# Side-chain swaps in a nanobody against a YafQ family toxin

The nanobody covered a surface of a bacterial type II toxin-antitoxin system YafQ family toxin formed by the N-terminus, a short strand and neighbouring helices. Hydrophobic side chains lay there beside lysines and arginines. All structures and rankings here were computer predictions of binding, and none was measured.

Target sequence: MKSIRRSTQFKKDYKRIKKSCKNIAELRQVINKLANDEELEPKYRDHALVGNYSGCRECHIEPDWLLIYKNSITELALIRTGSHSELF

Starting nanobody: QVQLQESGGGLVQAGGSLRLSCAASGRTSSIADMGWFRKAPGKEREFVAAIDLDDGSIYYADSVKGRFAFSRDNAKNTVYLQMNSLKPEDTAVYYCVAAFLYDAESRPESLYNYWGQGTQVTVSS

Backbone model:
């Protein structure tokens, strides 16, 4: 499993998500798969982003719960997580 | 690529004390939560104590509150569990654990990505 880095904003986002009674176990499973370079199932709708998040990828933990990340050879960087309106 | 090394276990009489240590090495900046689990014979693994490394909040299982004290060495990637007023029921293998996410309300086994080898604590009556 590669190194995982959490951005300052991701830490704030995650604190907010914990308070909203979201299924944290699903987020952990997705992060584990990404950190091990495992392919995500189609339901997560994983894809590349452009614009302000150029170089990042996005997947959907739930339909309106996103994880924005960068996945390199040596590191998985967790950039943001939350609803579409919170992150865009 | 996070390694956890426990130390400080041993044999102690009921009412006695032990201090466990866990040193983390490798890519320790990945860690958001560190703590301790224990496994007693014939029982499932049980959460003991943990710290949220982002805000410093410390959490204890009800069975150890007031008897065990969790602390951290800010200068090193090391956490400690001071175990006081030990009872035979505290006999277990104690595992240092670490995770890249934290949960204020629950500390299930599945939260923790990294596990130490464990250190035996035996409390005789």
């Amino acid at each position: 499993m590669k190194s995982i880095r959490r951005s300052t904003q991701f830490k704030k986002d995650y604190k907010r998500i914990k308070k909203s009674c979201k299924n944290i176990a699903e987020l952990r499973q997705v992060i584990n798969k990404l950190a091990n370079d495992e392919e995500l199932e189609p339901k997560y709708r994983d894809h590349a982003l452009v614009g302000n998040y150029s170089g990042c990828r996005e997947c959907h933990i739930e339909p309106d719960w996103l994880l924005i990340y960068k996945n390199s050879i040596t590191e998985l960087a967790l950039i943001r997580t939350g609803s579409h309106s919170e992150l865009f | 690529q996070v390694q956890l090394q426990e130390s400080g276990g041993g044999l102690v009489q009921a009412g006695g004390s032990l201090r466990l240590s866990c040193a983390a090495s490798g890519r320790t900046s990945s860690i958001a939560d560190m703590g301790w689990f224990r496994k007693a014979p014939g029982k499932e693994r049980e959460f003991v104590a943990a710290i949220d490394l982002d805000d410093g909040s410390i959490y204890y299982a009800d069975s150890v509150k007031g008897r065990f004290a969790f602390s951290r060495d800010n200068a090193k990637n090391t956490v400690y569990l001071q175990m006081n007023s030990l009872k035979p029921e505290d006999t277990a293998v104690y595992y240092c654990v670490a995770a890249f996410l934290y949960d204020a309300e629950s500390r299930p086994e599945s939260l923790y990505n990294y596990w130490g080898q464990g250190t035996q604590v035996t409390v005789s009556s």

Residues were numbered sequentially along each chain, without an antibody numbering scheme. Each design made one swap in the nanobody and was compared with the best design so far.

## 1. Y102T

Tyr102 in CDR3 packed against the target's Tyr14 and Lys18, and its backbone hydrogen-bonded to Tyr14. With threonine there, the design ranked higher, and the swap was kept. Thr102 retained the backbone bond and the Lys18 packing, although nanobody Ser30 lost a hydrogen bond to target Ser3. A small polar residue may have suited this spot beside a charged lysine.

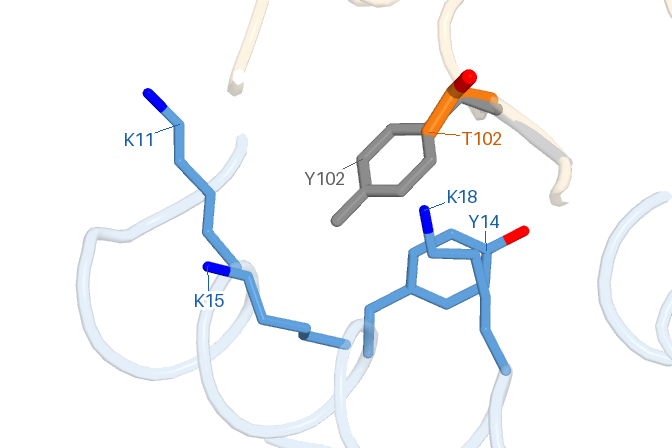
Y102T is shown near target Tyr14 and Lys18, with the old side chain gray, the new one orange and target residues blue. Dashes in these pictures mark polar contacts in a single prediction; the text follows the consensus of the predictions, so the two can differ.

## 2. F100L

Phe100, also in CDR3, lay against the target's Met1, Ile4, Arg28, Ile31 and Asn32. Leucine lowered the ranking. No reliable pose emerged, so its contacts could not be read, but the smaller side chain probably covered this broad patch less well.

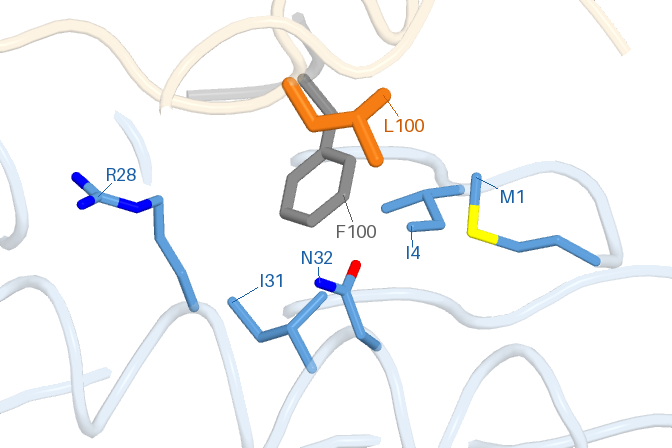
F100L is shown with target Met1, Ile4, Arg28, Ile31 and Asn32.

## 3. F100M

The next swap put flexible methionine in place of the Phe100 ring, which spanned the target from Met1 to Asn32. This design ranked lower. Met100 reached only Met1 and Ile4, and although nanobody Leu101 picked up target Ile31, the ring's breadth was apparently missed.

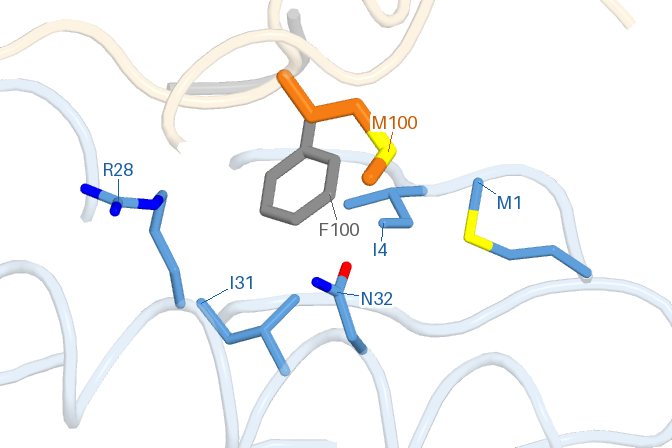
F100M is shown with target Met1, Ile4, Arg28, Ile31 and Asn32.

## 4. Y114Q

Tyr114 in CDR3 rested on the target's Met1. Glutamine left the ranking about level and was not adopted. Gln114 made no lasting contact, while nanobody Thr102 traded packing on target Lys18 for a hydrogen bond. The tyrosine's contact seemed to contribute little.

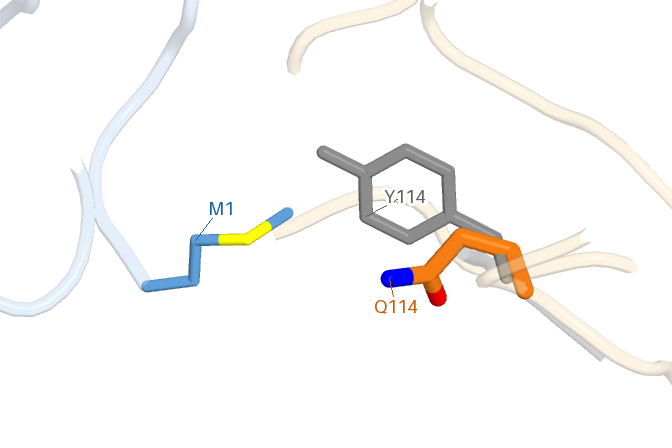
Y114Q is shown with target Met1.

## 5. D103R

Asp103 in CDR3 only grazed the target's Lys18. Reversing its charge with arginine made no appreciable difference. Arg103 packed on target Ile24, and among other shifts, nanobody Asp55 gained a salt bridge to Lys18 while Ser110 lost its hydrogen bond to target Arg28. The gains and losses may have cancelled.

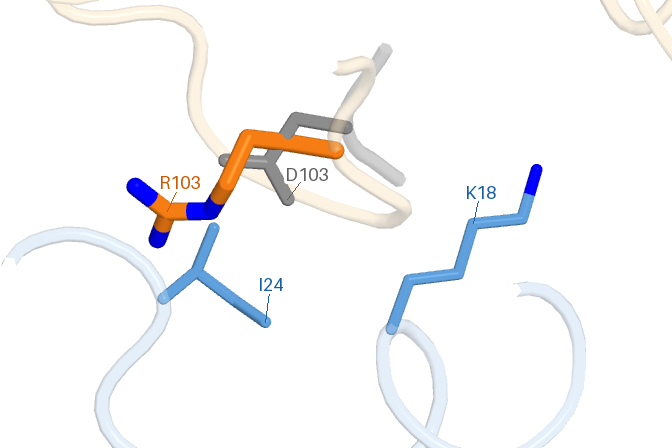
D103R is shown with target Lys18 and Ile24.

## 6. T102I

Thr102, which packed on the target's Lys18 and bonded to Tyr14 through its backbone, became isoleucine. The design ranked below the best design so far. The backbone bond survived, but the Lys18 packing did not. Both residues are beta-branched, so threonine's smaller size or its hydroxyl was the likely advantage.

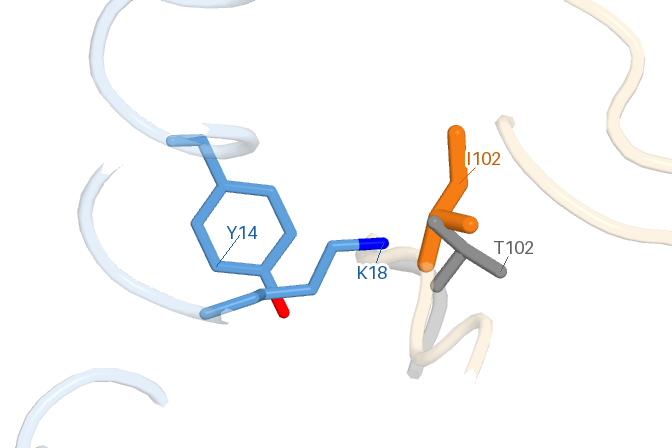
T102I is shown with target Tyr14 and Lys18.

## 7. L101K

Leu101 in CDR3 nestled among the target's Phe10, Tyr14, Leu27 and Arg28. With lysine, the design ranked far lower, and its pose was too uncertain to interpret. Burying a positive charge in a largely hydrophobic pocket beside an arginine was probably costly.

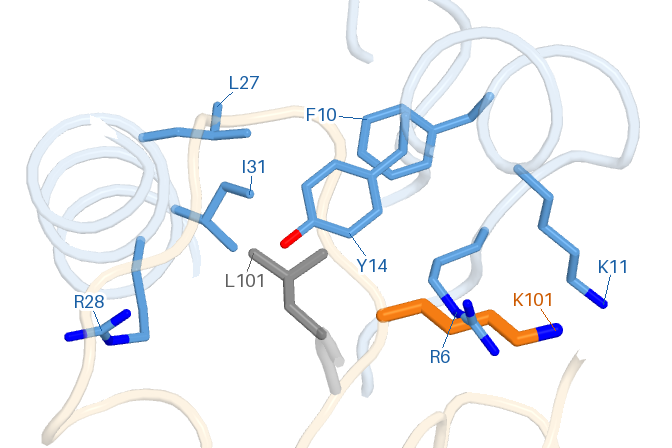
L101K is overlaid on the earlier design's pose, with target Phe10, Tyr14, Leu27, Arg28 and Ile31.

## 8. L101M

Methionine was then tried in the target pocket where Leu101 met Phe10, Tyr14, Leu27 and Arg28. The ranking fell. Met101 added Ile31 but lost Phe10, and target Arg28 exchanged nanobody Ser110 for Asp103 as a partner. Hydrophobicity alone seemed insufficient, with leucine's branched shape fitting better.

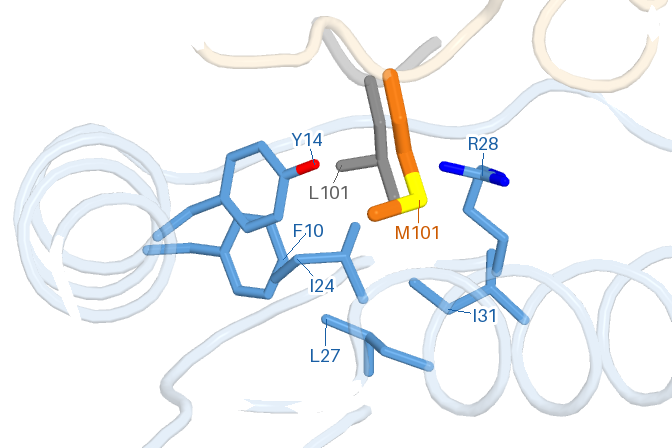
L101M is shown with target Phe10, Tyr14, Leu27, Arg28 and Ile31.

## 9. S30D

Ser30 in CDR1 packed on Ile4 of the target's strand. The aspartate design ranked about the same and was set aside. Asp30 instead lay against target Arg5 and hydrogen-bonded to the Arg6 backbone, apparently trading one hold on the strand for a comparable one.

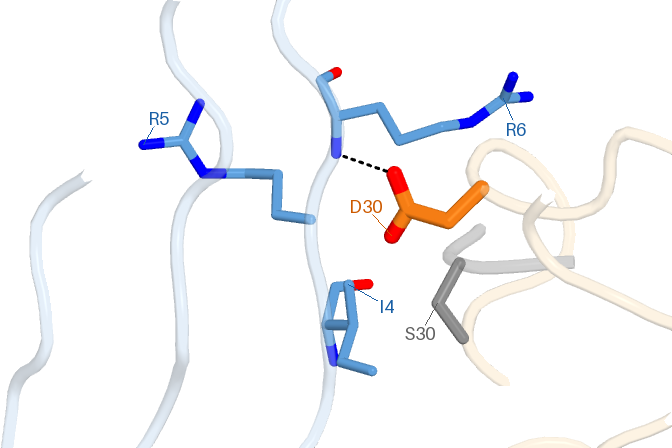
S30D is shown with target Ile4, Arg5 and Arg6.

## 10. D103E

Asp103, at the fringe of the target's Lys18, was lengthened to glutamate. The ranking held steady. Glu103 packed on target Ile24 and formed a salt bridge with Arg28. Since neither this swap nor arginine had mattered, the position appeared tolerant of either charge.

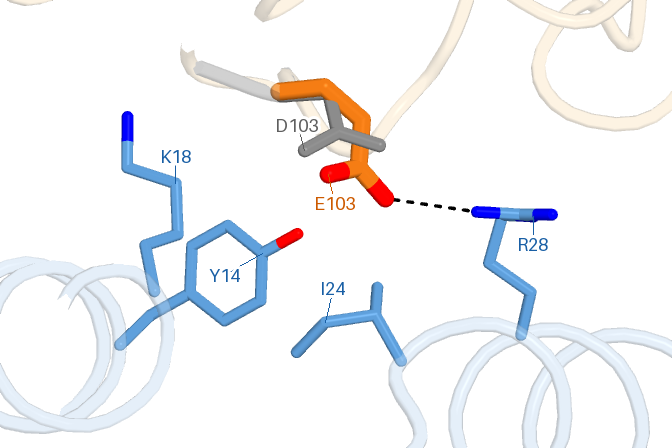
D103E is shown with target Lys18, Ile24 and Arg28.

## 11. L111A

Leu111 in CDR3 made only glancing contact with the target's Arg28. Trimming it to alanine raised the ranking, giving a new best design so far. Ala111 was equally peripheral, but its neighbours changed: Leu101 reached target Ile31, Thr102 hydrogen-bonded to Lys18 instead of packing on it, and Asp103 formed a salt bridge with Arg28 as Ser110 let go. Removing bulk may have let the loop settle, although similar contacts had appeared in designs that gained nothing.

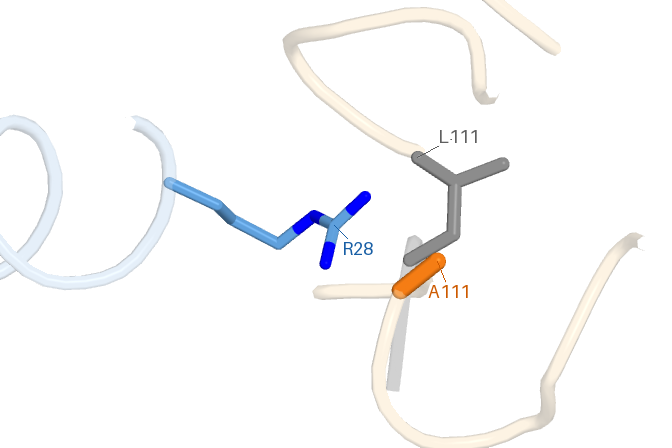
L111A is shown with target Arg28.

## 12. F100T

Phe100, still against the target's Met1, Ile4, Arg28, Ile31 and Asn32, was replaced by threonine. The resulting design ranked lower. Thr100 touched only Ile4, which suggested, as leucine and methionine had, that this patch favored a large ring.

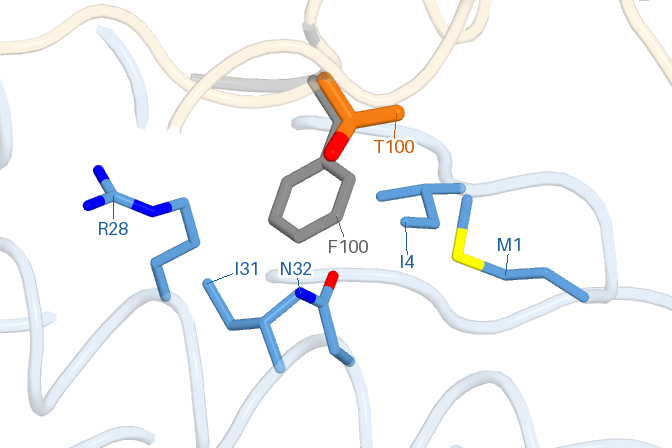
F100T is shown with target Met1, Ile4, Arg28, Ile31 and Asn32.

## 13. D54N

Asp54 in CDR2 formed salt bridges with the target's Arg6 and Lys11 and also packed on Lys11. Asparagine, similar in size but neutral, sent the ranking far lower. Asn54 held no stable contact, and nanobody Leu101 lost target Ile31. The negative charge was most likely what anchored this loop.

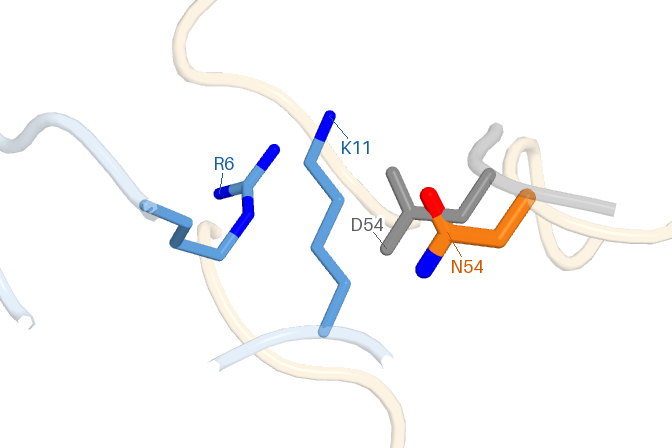
D54N is shown with target Arg6 and Lys11.

## 14. L101V

Leu101, now touching the target's Phe10, Tyr14, Leu27, Arg28 and Ile31, was shortened to valine. The design ranked far lower. Val101 kept only Tyr14 and Arg28, while nanobody Phe100 and Asp54 also lost packing. Valine seemed too short to reach the pocket's aliphatic residues and Phe10.

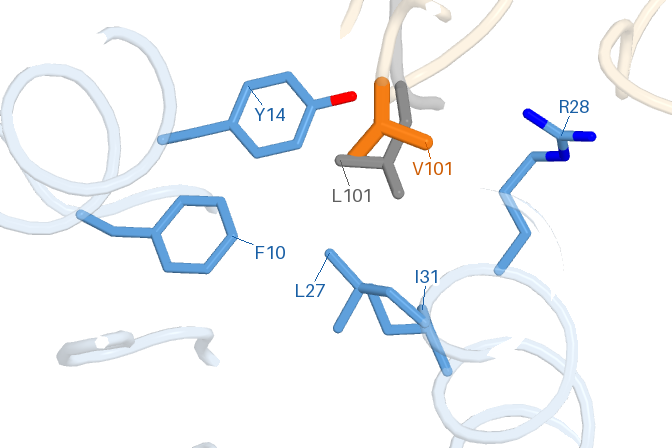
L101V is shown with target Phe10, Tyr14, Leu27, Arg28 and Ile31.

## 15. D54E

Asp54, which bridged the target's Arg6 and Lys11, became the longer glutamate. This ranked lower, though the drop was smaller than with asparagine. Glu54 kept the Arg6 salt bridge and the Lys11 packing but lost the Lys11 bridge, and nanobody Ser30 and Phe100 shed contacts. Length therefore appeared to matter as well as charge.

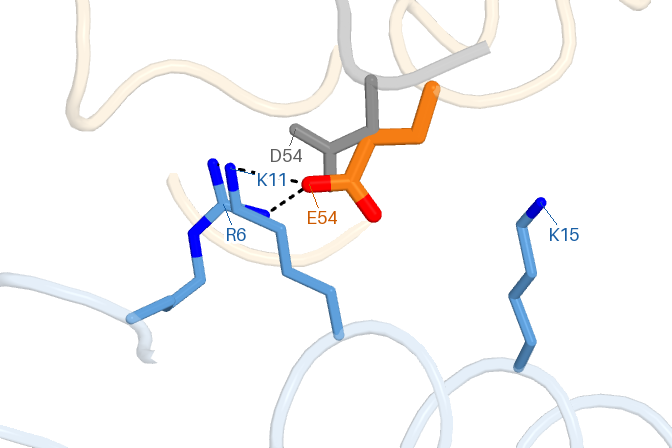
D54E is shown with target Arg6, Lys11 and Lys15.

## 16. L101A

Alanine replaced Leu101 in the target pocket lined by Phe10, Tyr14, Leu27, Arg28 and Ile31. A far lower ranking followed. Ala101 touched only Tyr14 and Arg28, the pose shifted, and contacts were lost in all three CDRs. Filling the pocket probably helped to position the whole nanobody.

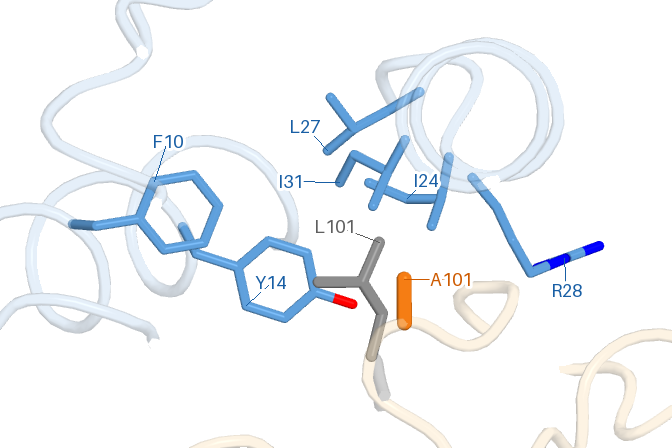
L101A is shown with target Phe10, Tyr14, Leu27, Arg28 and Ile31.

## 17. R27K

Arg27 in CDR1 leaned on the target's Ser3. With lysine, the ranking was essentially unchanged, and arginine stayed. Lys27 made the same contact, as might be expected from another long, positive side chain.

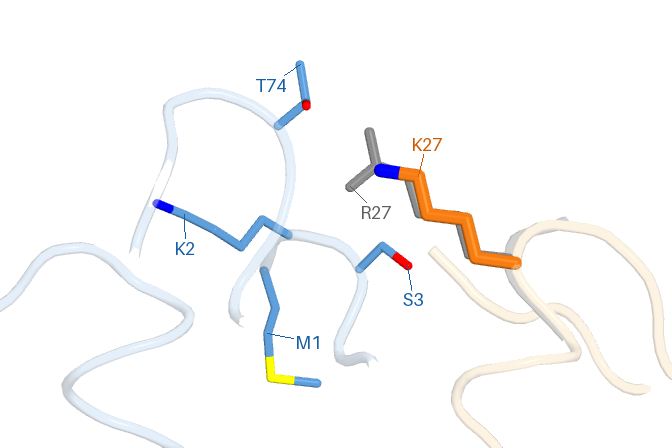
R27K is shown with target Met1, Lys2 and Ser3.

## 18. R27S

Arg27, against the target's Ser3, was next changed to serine. This design ranked higher and was carried forward. Ser27 still packed on Ser3, and nanobody Ala104 lost touch with target Lys18, so the contacts did not explain the gain. Removing a long, positive side chain near a basic surface may have helped, which lysine would not have achieved.

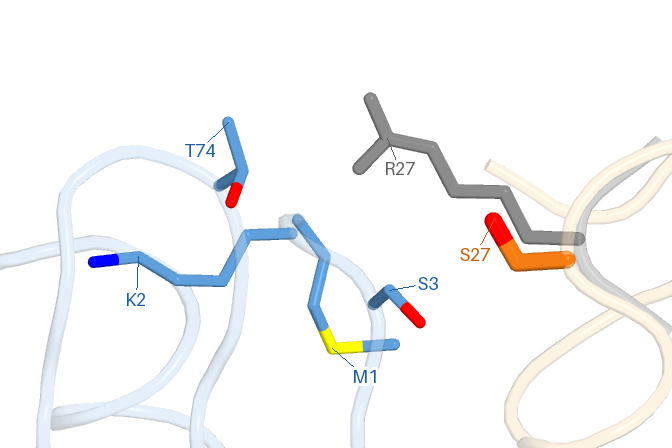
R27S is shown with target Met1, Lys2 and Ser3.

## 19. P108D

Pro108 in CDR3 had no persistent contact with the target. Aspartate lifted the ranking, and the swap was retained. Asp108 also stayed clear of the target, but nanobody Asp55 gained a salt bridge to target Lys15, while the Thr102 backbone and Glu105 engaged Lys18. The benefit was presumably indirect, through a freer loop or added negative charge.

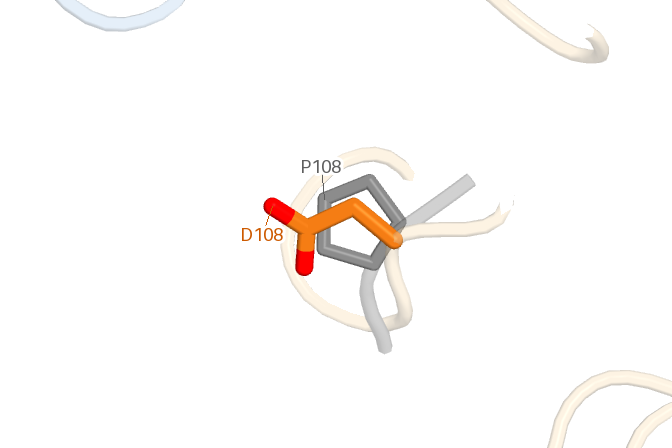
P108D is shown with no target residue near enough to be drawn.

## What the predictions favored

The best design overall combined Y102T, L111A, R27S and P108D. It ranked far higher than the starting nanobody, and its interface was predicted with confidence.

Final nanobody: QVQLQESGGGLVQAGGSLRLSCAASGSTSSIADMGWFRKAPGKEREFVAAIDLDDGSIYYADSVKGRFAFSRDNAKNTVYLQMNSLKPEDTAVYYCVAAFLTDAESRDESAYNYWGQGTQVTVSS

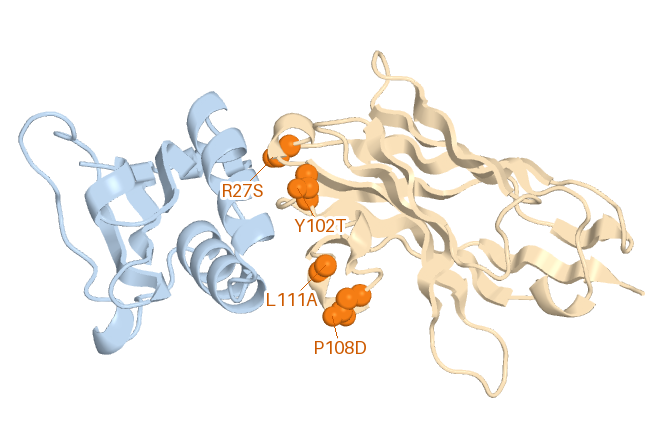
The final complex is shown with the target pale blue, the nanobody pale orange and the side chains that differ from the start as orange spheres.

Nanobody positions 101, 54 and 100 carried the modelled interface. The predictions favored leucine at 101 in the target's pocket of Phe10, Tyr14, Leu27, Arg28 and Ile31, and aspartate at 54 beside target Arg6 and Lys11, although only the Arg6 salt bridge persisted in the final model. At 100 they favored phenylalanine, spread across the target's Met1, Ile4, Arg28, Ile31 and Asn32.

Around this core, the nanobody did best with small, polar Thr102 beside target Lys18, small residues at 27 and 111, and aspartate at 108. Its Asp55, Asp103 and Glu105 paired with the target's Lys15, Arg28 and Lys18, respectively, though positions 30, 103 and 114 tolerated the swaps tried. The changes to avoid, by these predictions, were shortening, unbranching or charging Leu101, neutralizing or lengthening Asp54, removing the Phe100 ring, and placing a bulkier hydrophobic residue at 102.